# Mutating a minibinder against a bacteriocin immunity protein

A phenylalanine stands out on the helical surface of our target, a bacteriocin immunity protein from Companilactobacillus. With a tyrosine, a valine and another phenylalanine, it forms an oily patch amid lysines and arginines.

Target sequence: MKTNQEKVDEMMNQLSTAFSDPEVKKYSELKDLIFKAATELEKNGNVDLVSSRLSKKMTIYYLSHKKEFPRAAVDLFNQISQRRMKYDSTALAAIMLPVVF

Starting minibinder, 94 residues: SQEEEFEQLKRIFKDERLNLTLKEIKDNAEYFEEKVKNDDLDIDFLIFYLFIVVQLMFILVLQSETGSEEKEKIYIKLDDAAEKILKKIKEKQQ

Folding the sequences together gives this model.
Amino acid sequence: MKTNQEKVDEMMNQLSTAFSDPEVKKYSELKDLIFKAATELEKNGNVDLVSSRLSKKMTIYYLSHKKEFPRAAVDLFNQISQRRMKYDSTALAAIMLPVVF
Amino acid sequence: SQEEEFEQLKRIFKDERLNLTLKEIKDNAEYFEEKVKNDDLDIDFLIFYLFIVVQLMFILVLQSETGSEEKEKIYIKLDDAAEKILKKIKEKQQ
């Protein structure tokens, strides 16, 4: 089982890989989102929270800039969304129990 | 309590201002309805699109105190797109 520091190091590596990607560098807003997530993660060490916040920001960016979302951003999104999905699945279950669609 | 967890989760989802209008969700539902017809999508893009579509469904559910016919129609489009994406993922994993 991974320690919190190992999870932080893993996510920092994923952020660094995406941030350094030549295609990601073309899109300043996308680069900024990744940089700020790395800064936040270094500051608070909360992988689950930073993953949730970054995936939301990347979603909004993607929906507004669909042609400006390179493969490296897709890869980062999928990597962090594994954690967000676990977190959000619990949230979704709690929300949907009282709601009729 | 489940009510405290629910309120905490609502706060977490609103923390970063997911300001999608019903129209924006509808336009994206139509976009993904068309996008899923593309048979050349690799598995990483299919997984990515699935996460986005599920997130849109989640945002739609959280927006309104009451359901509407328009909201229900949009949800059905997103759900149909998600099911089609899942089918394509399963086909590629064979």

That phenylalanine is target F77. The binder's third helix lies across it, while its first helix runs past target R53 and K56. All structures and outcomes here are computed, and none has been checked by experiment. Each design is made from, and compared with, the current lead, initially the starting sequence.

## Design 1: L62D

Problem: Judge the L62D variant: does predicted binding to the target drop?

Solution: No, it holds steady. Binder L62, in the third helix, only grazes target I95, and aspartate finds no lasting partner. So marginal a contact probably leaves little to lose. The mutation is not kept.

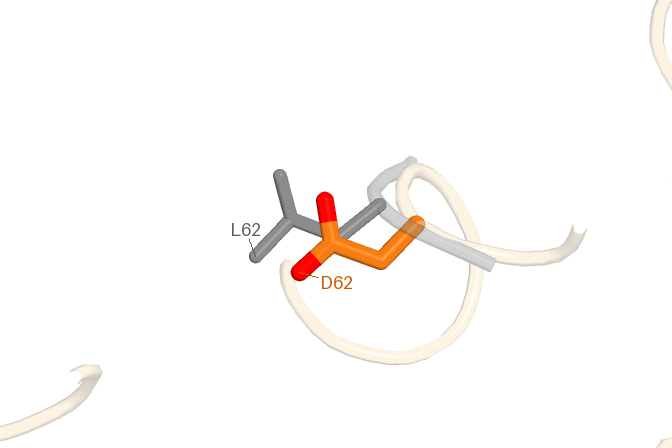
L62D, with the old side chain gray and the new one orange; target residues, blue in other close-ups, are too distant to appear. Only one of the repeated predictions is pictured each time, with dashes for its possible hydrogen bonds; the text follows the consensus of the predictions, so the two can differ.

## Design 2: E16S

Problem: Is predicted binding preserved, improved, or reduced following E16S?

Solution: Greatly reduced. Binder E16, in the first helix, rests against target R53 and forms a salt bridge with it. Serine holds no contact, and the binder shifts. It probably lacks both the reach and the charge to engage this basic surface.

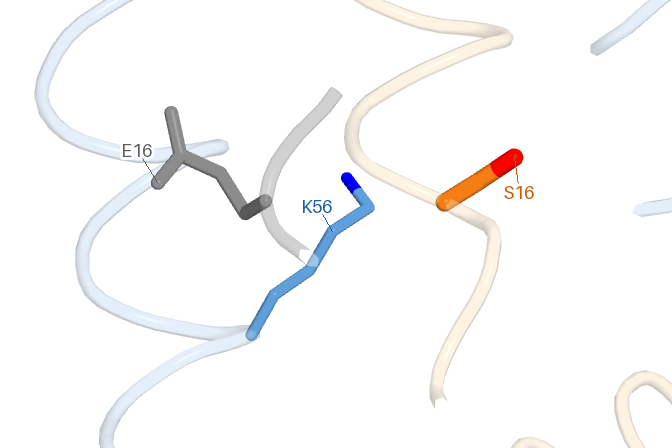
E16S, shown with target K56.

## Design 3: D44S

Problem: If you tried D44S, what outcome for binding would you anticipate?

Solution: A predicted decline. Binder D44, in the third helix, pairs with target R71, though it also sits near the like-charged D75. Serine keeps only the backbone hydrogen bond to target N78. The lost salt bridge may matter in this lead, but other contacts change too, including the loss of packing between binder I52 and target Y62.

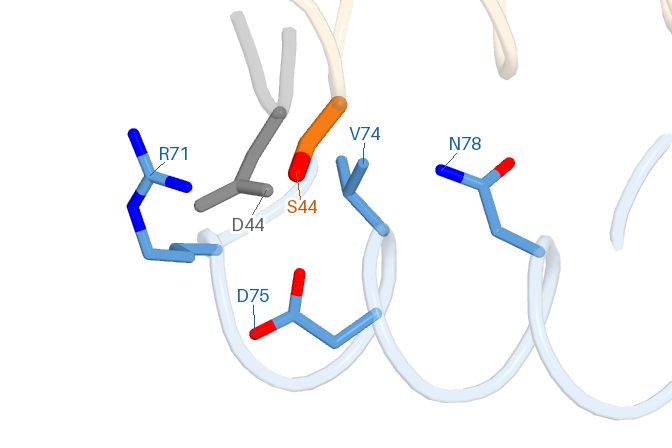
D44S among target R71, V74, D75 and N78.

## Design 4: L56D

Problem: Does L56D make this binder stickier in the prediction?

Solution: No, far less sticky. Binder L56, in the third helix, only brushes target L63, yet with aspartate the binder cannot be placed reliably. That light contact hardly explains the loss, although a charge may be costly in nonpolar surroundings.

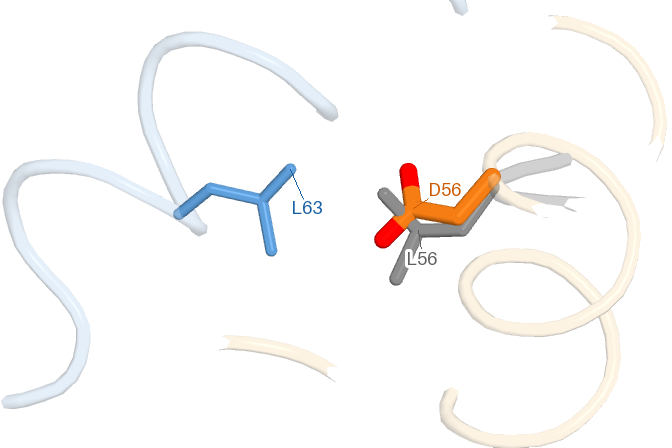
L56D beside target L63.

## Design 5: I52V

Problem: Judge the I52V variant: does computed binding drop?

Solution: No, it climbs. Binder I52, in the third helix, nestles against target T59, Y62 and F77. Valine, one carbon smaller, keeps the aromatic partners and releases T59. Binder I12 gains target L49 and S52, while binder Q55 loses its hydrogen bond to target T59. The smaller side chain may let the helices settle better. I52V joins the current lead.

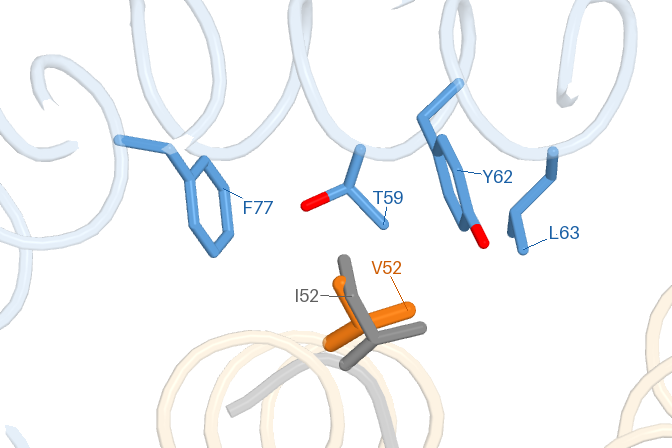
I52V among target T59, Y62, L63 and F77.

## Design 6: I47K

Problem: Is modelled binding preserved, improved, or reduced following I47K?

Solution: Preserved. Isoleucine and lysine alike only skim target N78 from this third-helix position, which probably leaves the new charge exposed to water. The current lead is unchanged.

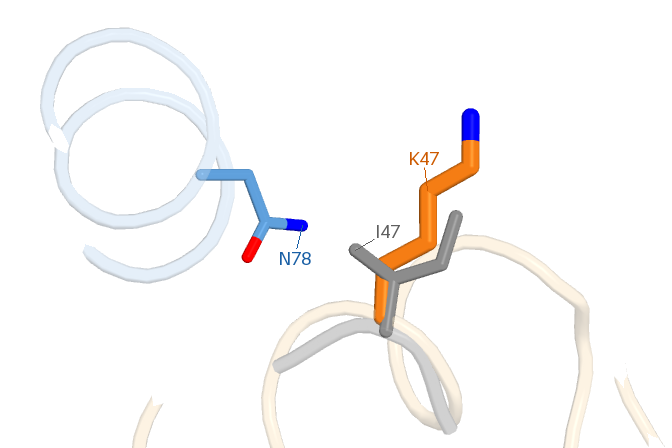
I47K beside target N78.

## Design 7: F48I

Problem: If you tried F48I, what would you expect for binding?

Solution: A steep predicted decline. Binder F48, in the third helix, sits against target Y62, F69, V74 and F77. With isoleucine, no dependable bound arrangement emerges. A short, branched side chain probably cannot fill the space the flat ring occupies.

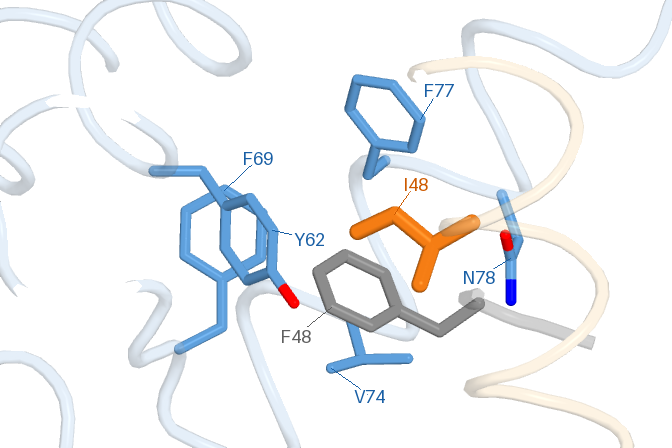
F48I among target Y62, F69, V74 and F77.

## Design 8: V52D

Problem: Does V52D make the modelled binder stickier?

Solution: No, much less sticky. Binder V52 touches the rings of target Y62 and F77, and aspartate leaves the complex uncertain. Its carboxylate would likely have to shed water without gaining a compensating partner.

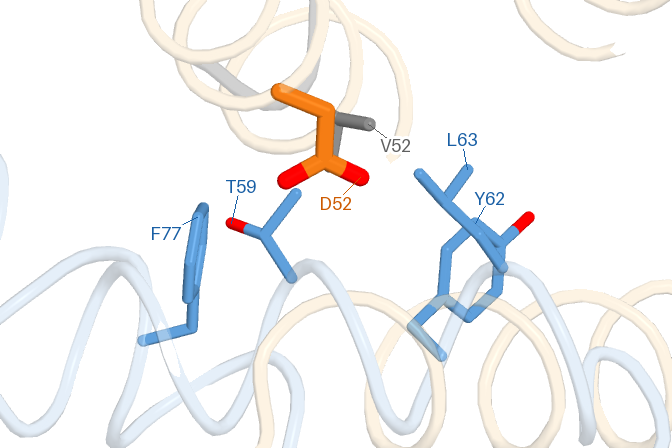
V52D with target T59, Y62, L63 and F77.

## Design 9: Q8A

Problem: Judge the Q8A variant: does predicted binding drop?

Solution: Yes, it drops. Binder Q8, in the first helix, leans on target L49, and alanine loses that contact. Binder Q55 also loses a hydrogen bond to target S55. Although glutamine is polar, its carbon stem may supply useful packing.

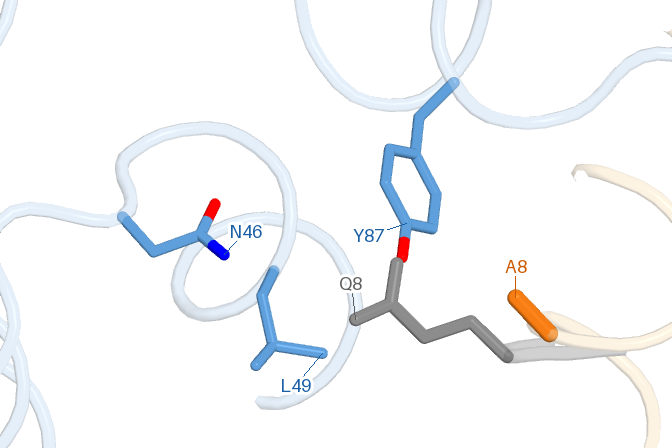
Q8A with target N46, L49 and Y87.

## Design 10: F48Y

Problem: Is computed binding preserved, improved, or reduced following F48Y?

Solution: Sharply reduced. Tyrosine retains the ring that binder F48 presents to the patch around target F77, yet the binder finds no convincing placement. The added hydroxyl may crowd a snug pocket or be buried without a hydrogen bond.

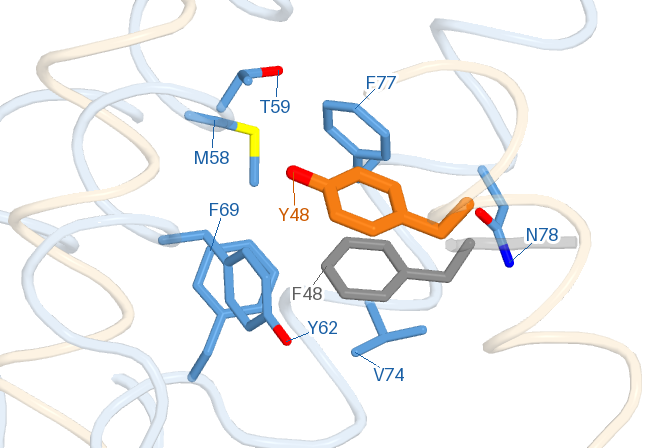
F48Y among target M58, T59, Y62, F69, V74 and F77.

## Design 11: F48L

Problem: If you tried F48L, what outcome would you anticipate?

Solution: A large decline in predicted binding. Leucine is hydrophobic, but the fit against target Y62, F69, V74 and F77 gives way to an uncertain complex. Together, the replacements at binder position 48 suggest that this pocket selects for phenylalanine's particular shape.

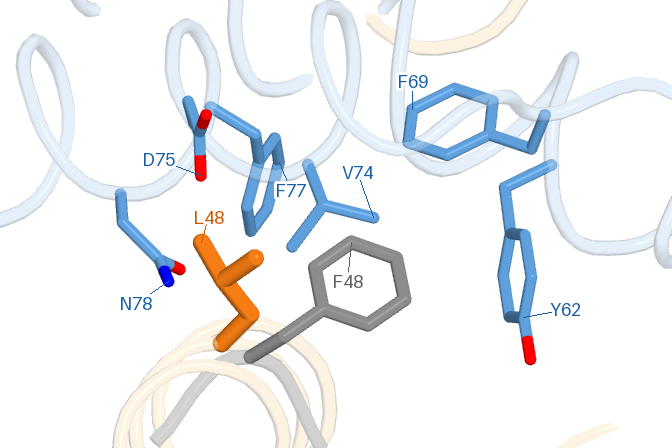
F48L with target Y62, F69, V74 and F77.

## Design 12: I12A

Problem: Is I12A predicted to make this binder stickier?

Solution: No, far less sticky. Binder I12, in the first helix, lies against target L49, S52, R53 and K56, with a backbone hydrogen bond to K56. Alanine holds none of these. The binder moves, and its F58 and V61 leave target I95, suggesting that bulk here helps position distant residues.

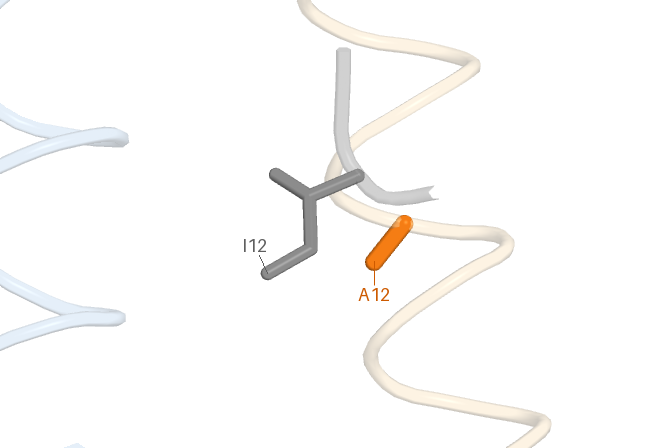
I12A, with no target residue near enough to draw.

## Design 13: Q55N

Problem: Judge the Q55N variant: does modelled binding drop?

Solution: No, it holds steady. Binder Q55, in the third helix, hydrogen-bonds to target S55 and touches T59. The shorter asparagine bonds to target K56, T59 and the S55 backbone. Losses elsewhere, including binder I12's backbone bond to target K56, may offset those gains. The current lead stays.

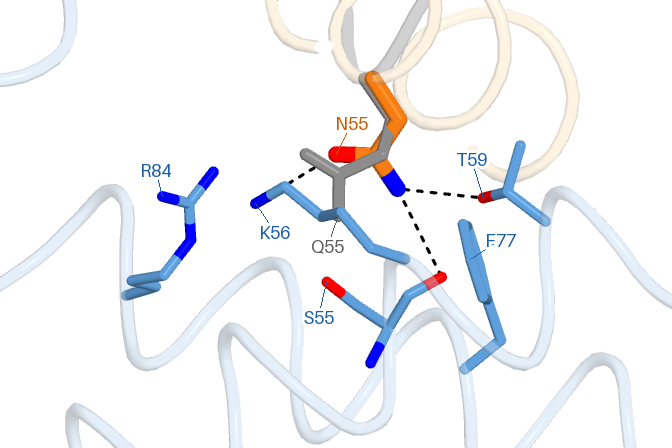
Q55N among target S55, K56 and T59.

## Design 14: I12G

Problem: Is predicted binding preserved, improved, or reduced following I12G?

Solution: Severely reduced. Glycine gives up binder I12's broad packing and merely grazes target K56. The binder shifts, and a salt bridge gained between its E16 and target R53 does not rescue it. As with alanine, lost bulk is a likely cause, and glycine may also loosen the helix.

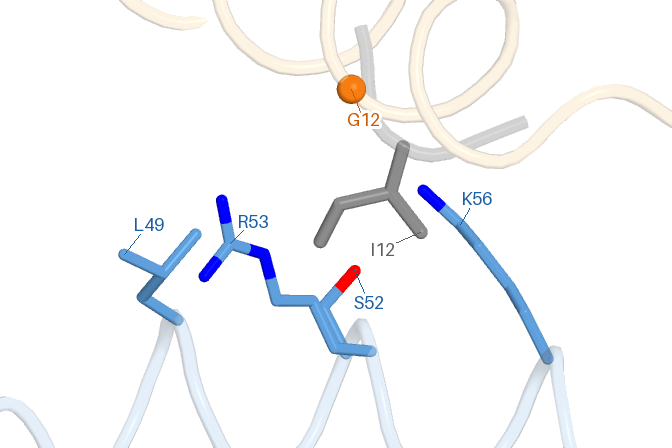
I12G with target L49, S52, R53 and K56.

## Design 15: L18V+L20A+L56F

Problem: If you tried L18V+L20A+L56F, what would you expect?

Solution: A major decline in computed binding. Binder loop residues L18 and L20 cover target K57 and I60, respectively, and binder L56 meets target L63. The variant has no reliable bound position. Smaller loop residues may leave gaps, or the new ring may clash, but these effects cannot be separated.

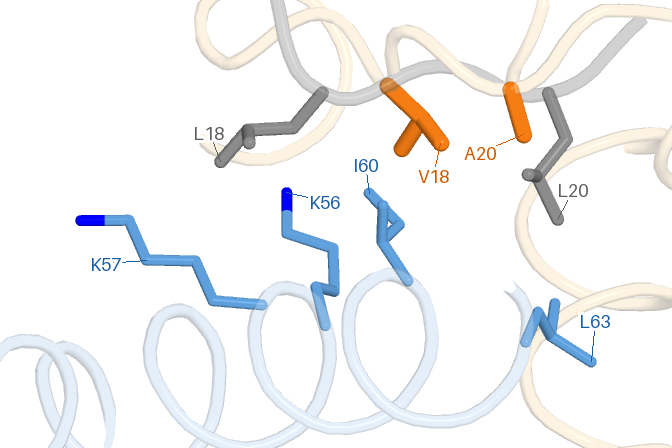
L18V+L20A with target K56, K57, I60 and L63.

## Design 16: I47K+Q55N+I59F

Problem: Does I47K+Q55N+I59F make the binder stickier in the prediction?

Solution: Yes, stickier. Binder I59, in the third helix, only brushes target T59 and I60, whereas F59 presses against target K56 and I60. Binder N55 again bonds to target S55, K56 and T59, and binder K47 stays peripheral. The binder shifts, its L9 taking over target L49 and S52 from its I12.

I47K and Q55N are each neutral alone, so the new ring plausibly contributes, but it is never tested separately. All three mutations join I52V in the current lead.

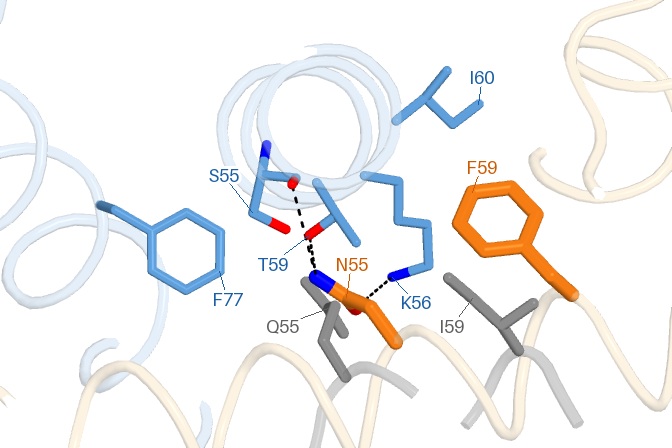
Q55N+I59F among target S55, K56, T59 and I60.

## Design 17: E5N+D44A+L86K

Problem: Judge the E5N+D44A+L86K variant: does predicted binding drop?

Solution: No, it holds steady. Binder E5, in the first helix, and D44 form salt bridges with target R84 and R71 but sit near target D48 and D75. Neutral replacements remove both attraction and repulsion, which may balance out in this combination. In the fourth helix, L86K loses a faint touch on target S89. None is carried forward.

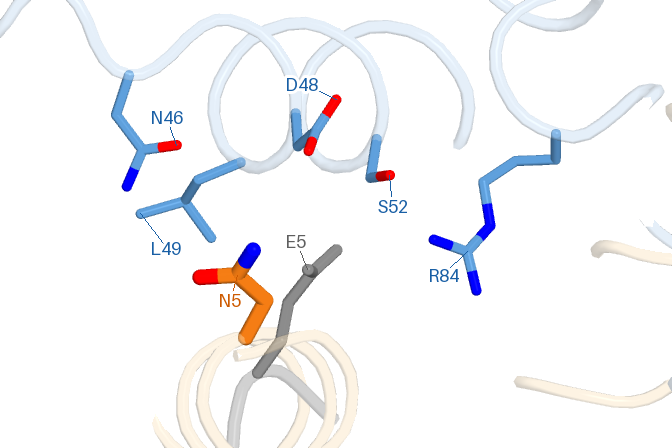
E5N with target N46, D48, L49 and R84.

## Design 18: Y75S

Problem: Is computed binding preserved, improved, or reduced following Y75S?

Solution: Preserved. Binder Y75, in the fourth helix, rests on target V100, while serine makes no lasting contact. This packing appears dispensable, and the current lead stands.

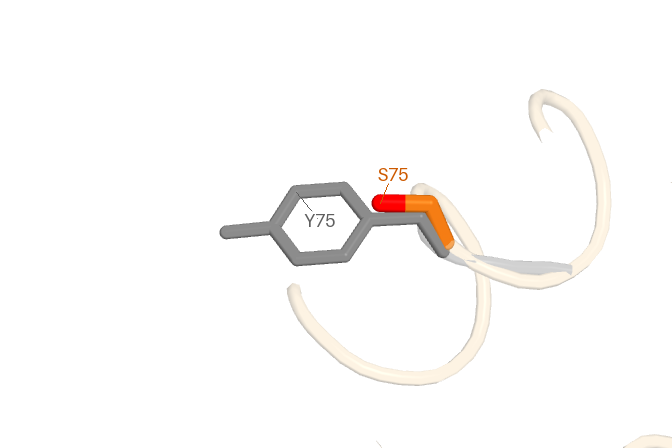
Y75S, with no target residue close enough to show.

## Design 19: K35I+F51G+L86K

Problem: If you tried K35I+F51G+L86K, what outcome would you anticipate?

Solution: Essentially no change in predicted binding. Binder F51, in the third helix, spreads over target F77, N78, S81, Q82 and M85, whereas glycine scarcely reaches F77. Binder K86 now forms a salt bridge with target D88 and a hydrogen bond to S89, and binder L50 picks up target M85, perhaps compensating. Position 35, in the second helix, has no persistent contact either way. The mutations are not kept.

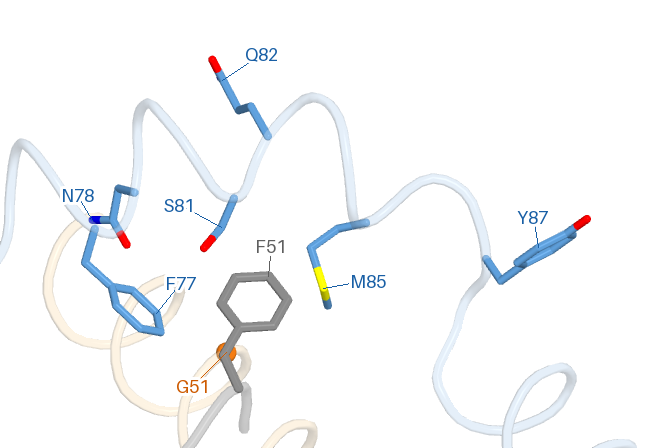
F51G among target F77, N78, S81, Q82 and M85.

## The final lead: I47K+I52V+Q55N+I59F

Design 16 is the best overall, with far better predicted binding than the start.

Final sequence: SQEEEFEQLKRIFKDERLNLTLKEIKDNAEYFEEKVKNDDLDIDFLKFYLFVVVNLMFFLVLQSETGSEEKEKIYIKLDDAAEKILKKIKEKQQ

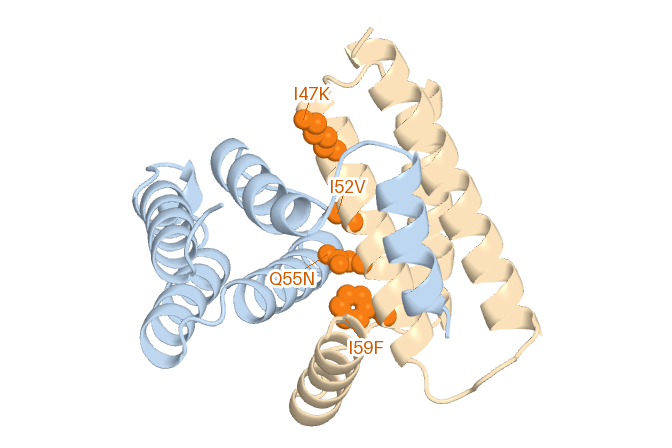
The whole final complex, with the target pale blue, the binder pale orange and the mutated side chains as orange spheres.

## What this target wants

The predictions favor a closely fitted hydrophobic center: phenylalanine at binder position 48 against target Y62, F69, V74 and F77, with a small valine at 52. Farther along that helix, they favor a combination that includes N55, bonding to target S55, K56 and T59, and F59, covering target K56 and I60.

On the binder's first helix, they favor glutamine at 8 against target L49, a bulky hydrophobic residue at 12, and glutamate at 16 facing target R53 and K57. Binder D44 fares better than serine, although D44A and F51G are each tolerated alongside other mutations. Binder positions 47, 62 and 75 accept the polar replacements tried.

In the binder, the predictions argue against replacing F48, even conservatively, placing aspartate at 52 or 56, trimming Q8, I12 or E16, and combining smaller loop residues at 18 and 20 with phenylalanine at 56.